Nanobody mutants against a cofilin/tropomyosin family protein

The target is a cofilin/tropomyosin family protein from Taphrinomycotina, possibly a single domain of it.

Target sequence: MASESRLFSLSHDTEQLIRKFRLGGAKLGNAYISFSINKQTHAIAASAGIEQIESVDDLVDDLPDNTPRYVLLTYALQYKNDSGRKADKLALIYWIPRTASTEMATLYASAKVWFQEKCDVAKVLEIREADDLTEEFLEERLR

Starting nanobody, numbered sequentially along the chain: QVQLQESGGGLVQPGGSLRLSCAASGTILDFLNMGWYRQAPGKERELVASITFLDTTNYAESVEGRFTISRDNVKNTLYLQMNSLKPEDTAMYYCRDEWRDSWGQGTQVTVSS

Backbone model:
């Protein structure tokens, strides 16, 4: 029987955190949870709880320069044609900076599809440079 | 950034009650693991009570049955209800965001006759 012993994992609490975040809706505003992979155990866990942000720059400032992250983001998208109406959009940011080691980049690449499925999120946005993650980028990609 | 501000401490007689509050800003308390800690003079800071984002609570044995941790997600405020206070409960009380390791400034509780 082929071995699948290298699978990634989420704790029950982490699964519940993701579900609670998905169901948060407009109450969250612009907010995110950052996740990292434990290299030895392959467990994926939140680095902190929820972070509320006033701008995308707040998220960019929290991204580590040389290490990948998954970021589950809820973003209040404003429709230009509808007088300030908003739609809350859920996305997975795949932060994979060019300065990440080959080992860490490979680790995060291997778990991406599995983690996307666990988050039940349709949009995955790959970001390799901090300067690419802007409000304009999000508004274009999340329509 | 997360900011935590404790209040509600004071001087109380043995057997009395106090309710401590911890107002949170810069975060959504409903998504956090939070704790109340205390530090008496000359002692190390110790956990008193904790609550997870799933509302699972835990208490130090010395306070179980007398203290209750809770939160009001509308006011974004954490509480510690302290009943049947003893002189041994005299300490500076702190709230803490367990994930970010962020602390409030503390509020003094003094139990004496």
């Amino acid at each position: 029987m082929a071995s699948e012993s290298r699978l990634f994992s989420l704790s029950h609490d982490t699964e519940q955190l993701i579900r609670k975040f998905r169901l948060g809706g407009a109450k969250l505003g612009n907010a995110y949870i950052s996740f990292s992979i434990n290299k030895q155990t392959h467990a994926i866990a939140a680095s902190a709880g929820i972070e509320q942000i006033e701008s995308v720059d707040d998220l960019v400032d929290d991204l580590p320069d040389n290490t990948p992250r998954y970021v589950l983001l809820t973003y209040a998208l404003q429709y230009k044609n509808d007088s300030g109406r908003k739609a809350d959009k859920l996305a997975l940011i795949y932060w994979i900076p060019r300065t990440a080691s080959t080992e860490m980049a490979t680790l995060y690449a291997s778990a991406k599809v599995w983690f996307q499925e666990k988050c039940d999120v349709a949009k995955v946005l790959e970001i390799r440079e901090a300067d690419d993650l802007t409000e304009e980028f999000l508004e274009e990609r999340l329509r | 950034q997360v900011q935590l501000q404790e209040s509600g401490g004071g001087l109380v007689q043995p057997g009395g009650s106090l309710r401590l509050s911890c107002a949170a800003s810069g975060t959504i308390l409903d998504f956090l693991n939070m704790g109340w800690y205390r530090q008496a003079p000359g002692k190390e800071r110790e956990l008193v009570a904790s609550i997870t984002f799933l509302d699972t609570t835990n208490y130090a044995e010395s306070v179980e049955g007398r203290f209750t941790i809770s939160r009001d997600n509308v006011k974004n405020t954490l509480y510690l209800q302290m009943n049947s206070l003893k002189p041994e409960d005299t300490a500076m009380y702190y709230c803490r965001d367990e994930w970010r390791d962020s602390w409030g400034q503390g509020t003094q509780v003094t139990v004496s006759s």

Every structure and outcome described here is a computational prediction, with no measurement of binding behind it.

The first mutant is Leu54Pro, in the nanobody's CDR2, where the leucine rests against the target's helical Gln16. It ranks worse than the starting design, which remains the parent. The model cannot place the mutant with confidence. Proline restricts the backbone and has no amide hydrogen, so it may distort the loop.

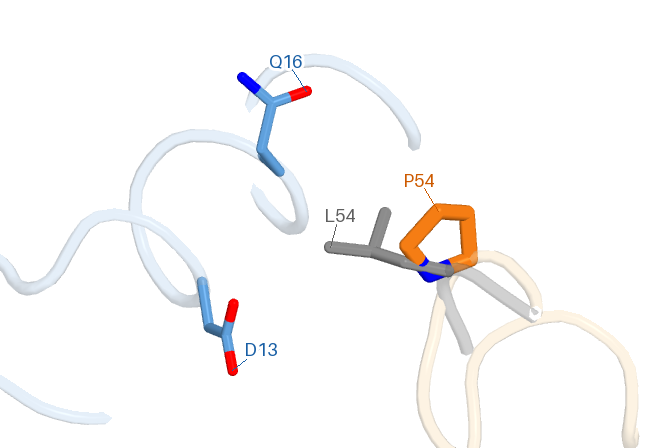
Leu54Pro laid onto the parent's pose near target Asp13 and Gln16, with the old side chain gray, the new one orange and target residues blue. Throughout, dashed lines are the polar contacts of just the one model drawn; a bond that most other predictions lack is treated as absent in the text.

Phe31Leu changes a CDR1 residue that sits among the target's Lys20, Phe21, Leu28 and Ile50. Predicted affinity falls, and no reliable pose emerges. Leucine is still hydrophobic, but it probably fills this largely nonpolar site less completely than a flat aromatic ring.

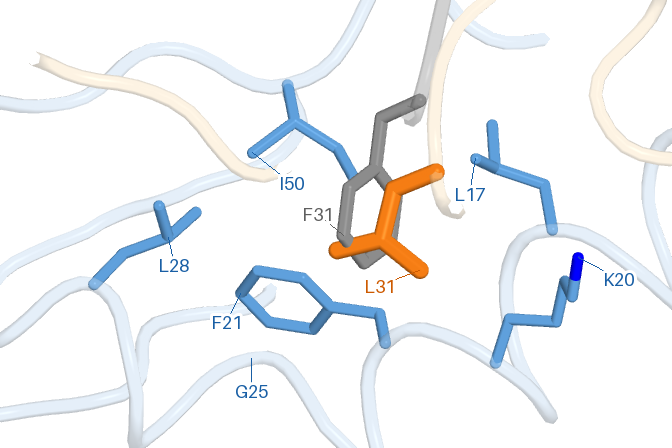
Phe31Leu with target Leu17, Lys20, Phe21, Leu28 and Ile50.

Phe53Leu makes the same exchange in CDR2. This ring lies along the target's helical Asp13, Gln16 and Leu17, while the residue's backbone hydrogen bonds to target Lys20. The mutant is less likely to bind, by the model, and its position on the target is uncertain. Leucine may be too small to span that stretch of helix.

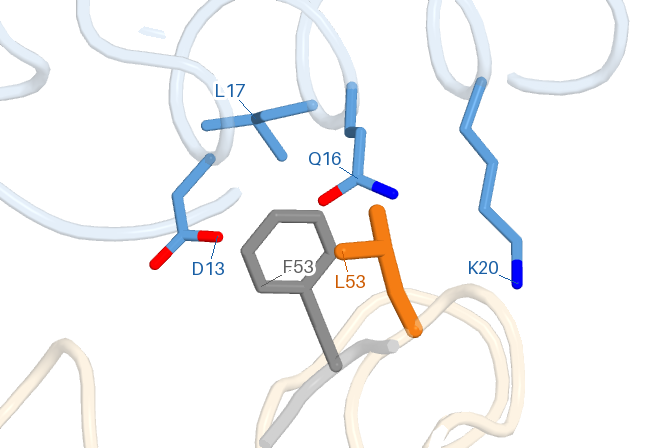
Phe53Leu with target Asp13, Gln16, Leu17 and Lys20.

Leu32Gly removes a CDR1 side chain that only grazes the target's Ile50. The modelled interface deteriorates, leaving no dependable pose. So light a contact hardly explains the loss. The leucine may help hold CDR1 in shape, and glycine would loosen it.

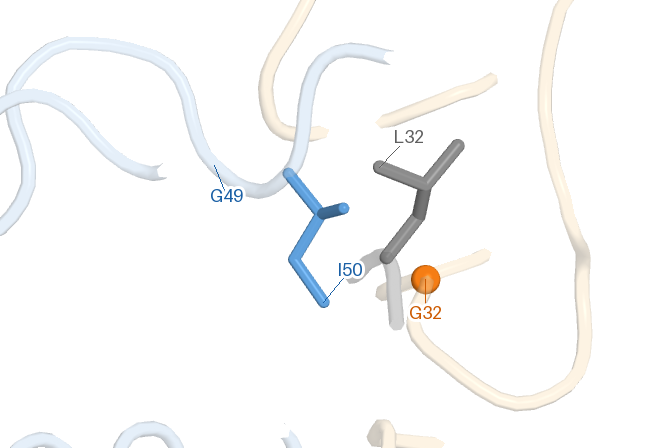
Leu32Gly with target Gly49 and Ile50.

Ile28Leu+Leu54Thr alters both loops. The nanobody's Ile28 lies against the target's Leu28, Ile50 and Gln52, and its Leu54 against target Gln16. Predicted affinity rises sharply, and this mutant becomes the parent. The new Leu28 keeps the same three partners, while Thr54 only brushes Gln16. Contacts also appear elsewhere: the nanobody's Gly26 forms a backbone-to-backbone hydrogen bond with target Gln52, its Leu32 settles against target Gly49, and its Trp99 reaches target Ala46. The nanobody seems to seat better along the target's loop, though this mutant alone cannot divide the credit between the two replacements.

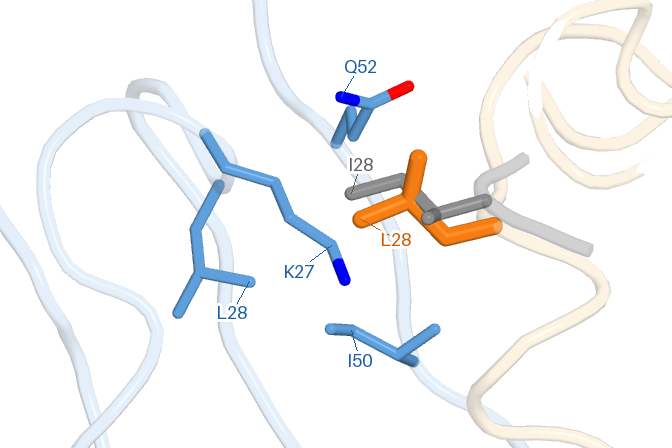
Ile28Leu with target Lys27, Leu28, Ile50 and Gln52.

Phe31Trp enlarges a ring that, in the new parent, touches the target's Leu17 as well as Lys20, Phe21, Leu28 and Ile50. The mutant ranks far worse and cannot be docked with confidence. Since the smaller leucine also lost ground, the site appears to be sized for phenylalanine, with little room for an indole.

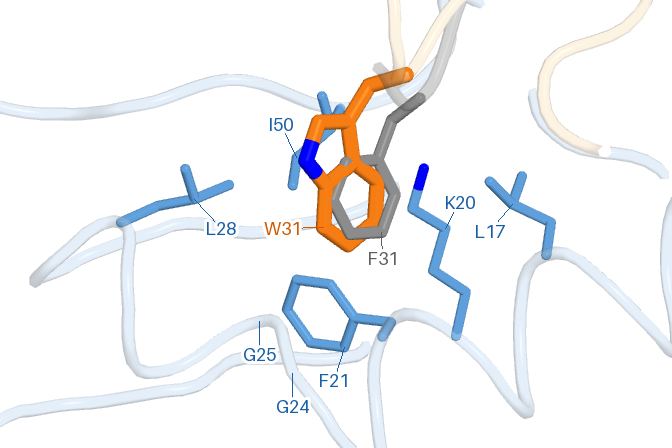
Phe31Trp with target Leu17, Lys20, Phe21, Leu28 and Ile50.

Asp30Trp+Leu32Trp puts large rings on either side of the nanobody's Phe31. Asp30 forms salt bridges with the target's Lys20 and Lys27, and its backbone hydrogen bonds to Lys20. Leu32 rests on target Gly49. The modelled interface deteriorates severely, and the pose becomes unreliable. Crowding is a plausible cause, but either tryptophan could be responsible.

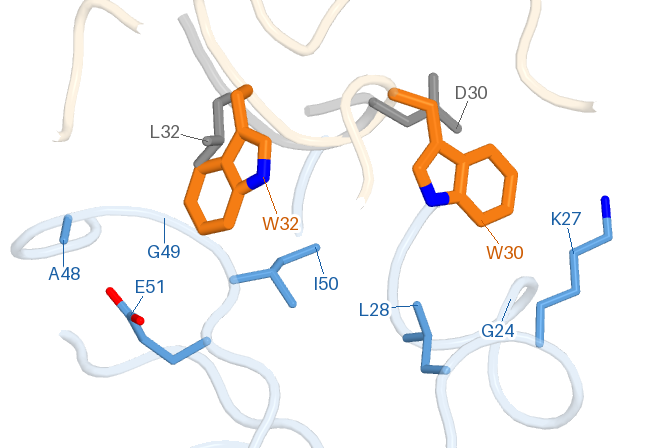
Asp30Trp+Leu32Trp with target Lys27, Leu28, Ala48, Gly49, Ile50 and Glu51.

Asp30Ser puts a small, neutral side chain in place of the aspartate that pairs with the target's Lys20 and Lys27. By the model, the mutant is more likely to bind, and it becomes the parent. Ser30 keeps the backbone hydrogen bond to Lys20 and gives up both salt bridges, so the contacts do not explain the gain. Exposed salt bridges often contribute little, and serine may be easier to strip of water at the edge of the interface.

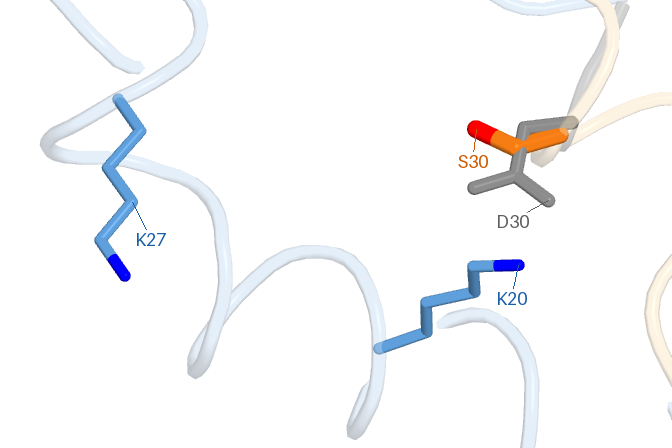
Asp30Ser with target Lys20 and Lys27.

Gly26Thr+Thr27Val changes the start of CDR1. Gly26 bonds backbone to backbone with the target's Gln52, and Thr27 hydrogen bonds to the backbone of target Ile50. Predicted affinity falls steeply, with no trustworthy pose. Valine resembles threonine in shape but lacks its hydroxyl, and a branched residue at 26 may not allow the backbone geometry that glycine does. Either could undo the pairing with the target's loop.

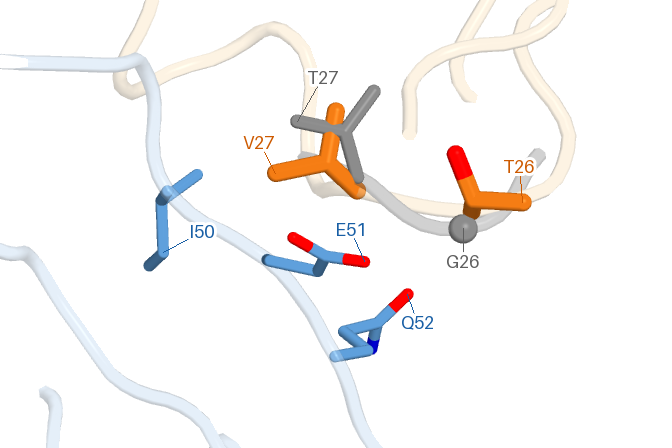
Gly26Thr+Thr27Val laid onto the parent's pose, with target Ile50, Glu51 and Gln52.

In Leu28Arg+Ser30Ala, the replaced leucine contacts the target's Leu28, Ile50 and Gln52, and the replaced serine bonds through its backbone to target Lys20. The result ranks far worse, and the model finds no convincing placement. Arginine is the likelier cause, since it brings a positive charge to a hydrophobic patch near target Lys27, whereas alanine could in principle keep a backbone bond. The two effects are not separated, however.

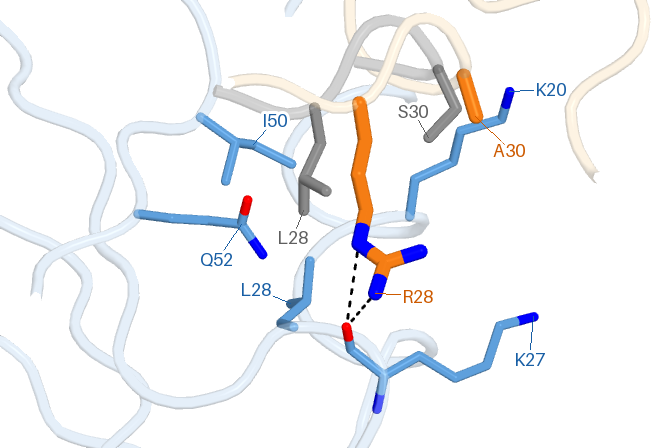
Leu28Arg+Ser30Ala with target Lys20, Lys27, Leu28, Ile50 and Gln52.

Gly26Glu+Phe31Trp replaces the glycine bonded to the target's Gln52 and the ring nestled among target Leu17, Lys20, Phe21, Leu28 and Ile50. This mutant is much less likely to bind, by the model, and its pose is unresolved. Phe31Trp caused a large loss by itself, so little can be concluded about the glutamate.

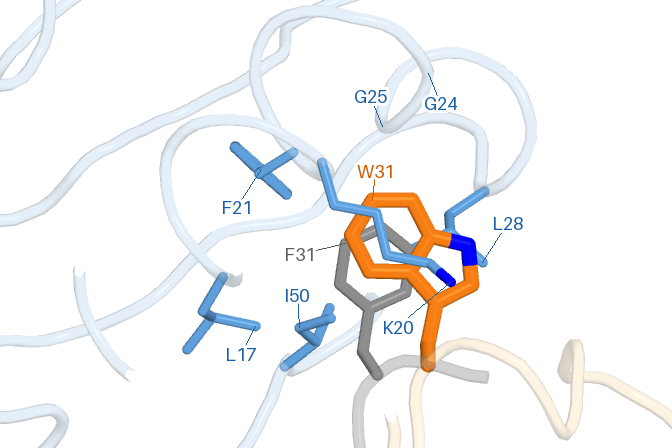
The Phe31Trp replacement with target Leu17, Lys20, Phe21, Leu28 and Ile50.

Ser30Ala+Phe31Gly trims two CDR1 neighbors, the serine whose backbone binds the target's Lys20 and the phenylalanine in the hydrophobic site beside it. The modelled interface deteriorates greatly, and no firm pose remains. Glycine would leave that site empty and make the loop more flexible, which probably outweighs the loss of the serine hydroxyl.

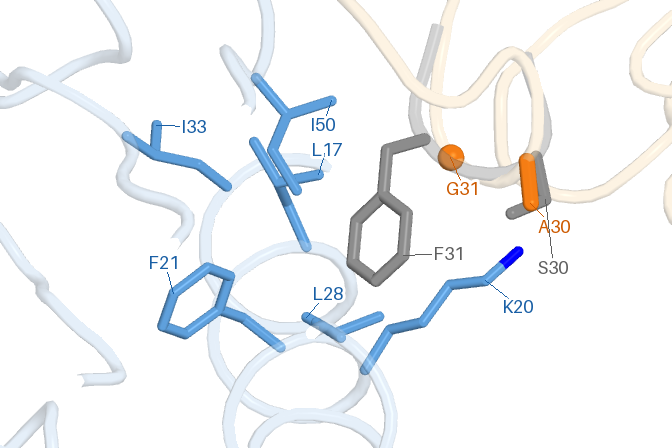
Ser30Ala+Phe31Gly laid onto the parent's pose, with target Leu17, Lys20, Phe21, Leu28, Ile33 and Ile50.

Ser30Gln+Phe31Trp enlarges the same two residues, which meet the target at Lys20 and the surrounding nonpolar side chains. Predicted affinity falls a long way, and the model cannot settle on a binding position. The tryptophan could again account for this, leaving the effect of glutamine at 30 unknown.

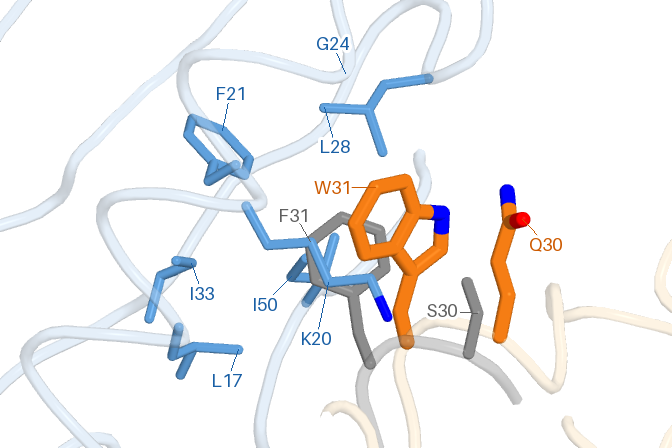
Ser30Gln+Phe31Trp with target Leu17, Lys20, Phe21, Leu28, Ile33 and Ile50.

Ser30Gly+Phe31Ser removes the side chain from the residue bonded to target Lys20 and puts a small polar group where the ring meets target Leu17, Phe21, Leu28 and Ile50. It ranks far below the parent, without a credible pose. Serine is unlikely to cover that nonpolar surface, and glycine next door may add unwanted flexibility.

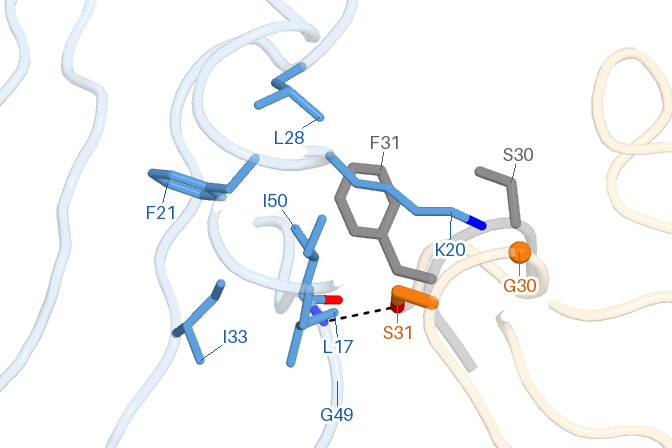
Ser30Gly+Phe31Ser with target Leu17, Lys20, Phe21, Leu28, Ile33 and Ile50.

Gly26Asn+Phe53Val touches opposite ends of the interface: the nanobody's backbone bond to target Gln52, and its ring along target Asp13, Gln16 and Leu17. By the model, binding becomes far less likely, and the placement is uncertain. Valine is smaller still than the leucine tried at 53, so lost coverage of the helix is a reasonable explanation, although the asparagine may contribute.

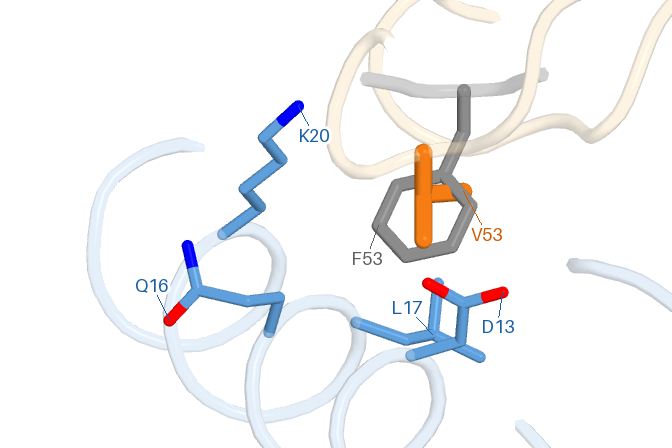
The Phe53Val replacement with target Asp13, Gln16, Leu17 and Lys20.

Leu32Asp introduces a charge where the leucine lies against the target's Gly49. The modelled interface deteriorates markedly. Asp32 makes only glancing contact with target Gly49 and Ile50. The nanobody's Trp99 regains a contact with target Leu17, and its Arg100 a salt bridge with target Glu51, both present in the starting design, but these do not compensate. A carboxylate probably suits this uncharged spot poorly and, like glycine, cannot supply leucine's hydrophobic support.

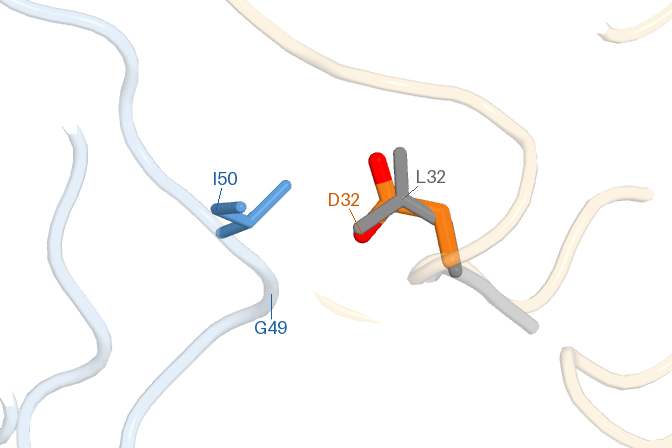
Leu32Asp with target Gly49 and Ile50.

Trp99Tyr changes the CDR3 ring that covers the target's Ala46, Ala48 and Gly49. Predicted affinity rises, and the mutant becomes the parent. Tyr99 keeps all three contacts and adds target Ser47. The narrower ring may fit more closely against this run of small residues, where the target's strand gives way to a loop.

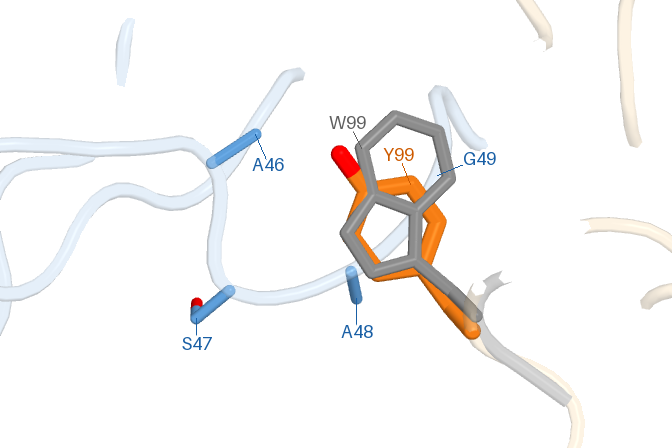
Trp99Tyr with target Ala46, Ser47, Ala48 and Gly49.

Thr54Leu restores the original CDR2 residue in place of a threonine that just brushes the target's Gln16. The mutant ranks far worse, so threonine stays. Leu54 makes no consistent contact with the target. This suggests that Leu54Thr contributed to the earlier gain from Ile28Leu+Leu54Thr, although the parent has changed since. Direct contacts explain little here. A small polar residue may suit this edge position, or support the loop carrying Phe53, better than leucine or proline.

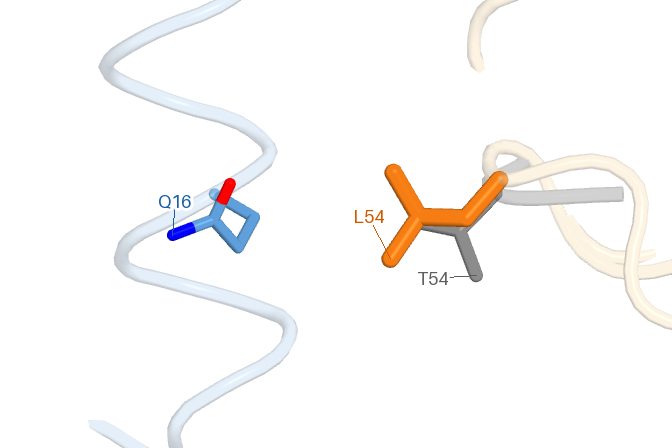
Thr54Leu with target Gln16.

The best design overall carries Ile28Leu+Asp30Ser+Leu54Thr+Trp99Tyr. It ranks far better than the starting nanobody, and its interface is predicted with confidence.

Final sequence: QVQLQESGGGLVQPGGSLRLSCAASGTLLSFLNMGWYRQAPGKERELVASITFTDTTNYAESVEGRFTISRDNVKNTLYLQMNSLKPEDTAMYYCRDEYRDSWGQGTQVTVSS

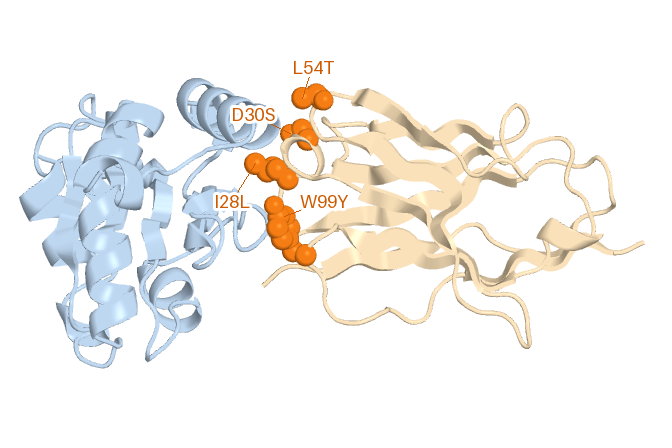
The whole final complex, with the target pale blue, the nanobody pale orange and the side chains that differ from the start as orange spheres.

The predictions favor a binder that fills the target's hydrophobic patch around Leu17, Phe21, Leu28 and Ile50 with closely fitted side chains. Nanobody position 31 does best with phenylalanine, and both leucine and tryptophan lower predicted affinity there. A second phenylalanine, at 53, covers the target helix at Asp13, Gln16 and Leu17. The best design has leucine at 28, though its advantage over isoleucine is not isolated, and leucine at 32 against target Gly49.

Along the target's stretch from Ala46 to Gln52, the predictions favor tyrosine over tryptophan at nanobody position 99. They also support keeping Gly26 and Thr27, which hydrogen bond to the target's backbone, although these are only ever changed alongside another residue. The framework's Val2 adds a contact with target Glu51. At the rim, small polar residues do best: serine at 30 and threonine at 54. Target Lys20 is held by backbone hydrogen bonds from nanobody positions 30 and 53, and the salt bridges from position 30 appear dispensable.

The changes to avoid, by the model, are resizing Phe31, shrinking Phe53, putting glycine or aspartate at 32, and placing leucine or proline at 54. Arginine at 28 and tryptophan at 30 or 32 also look unfavorable, on the weaker evidence of paired replacements.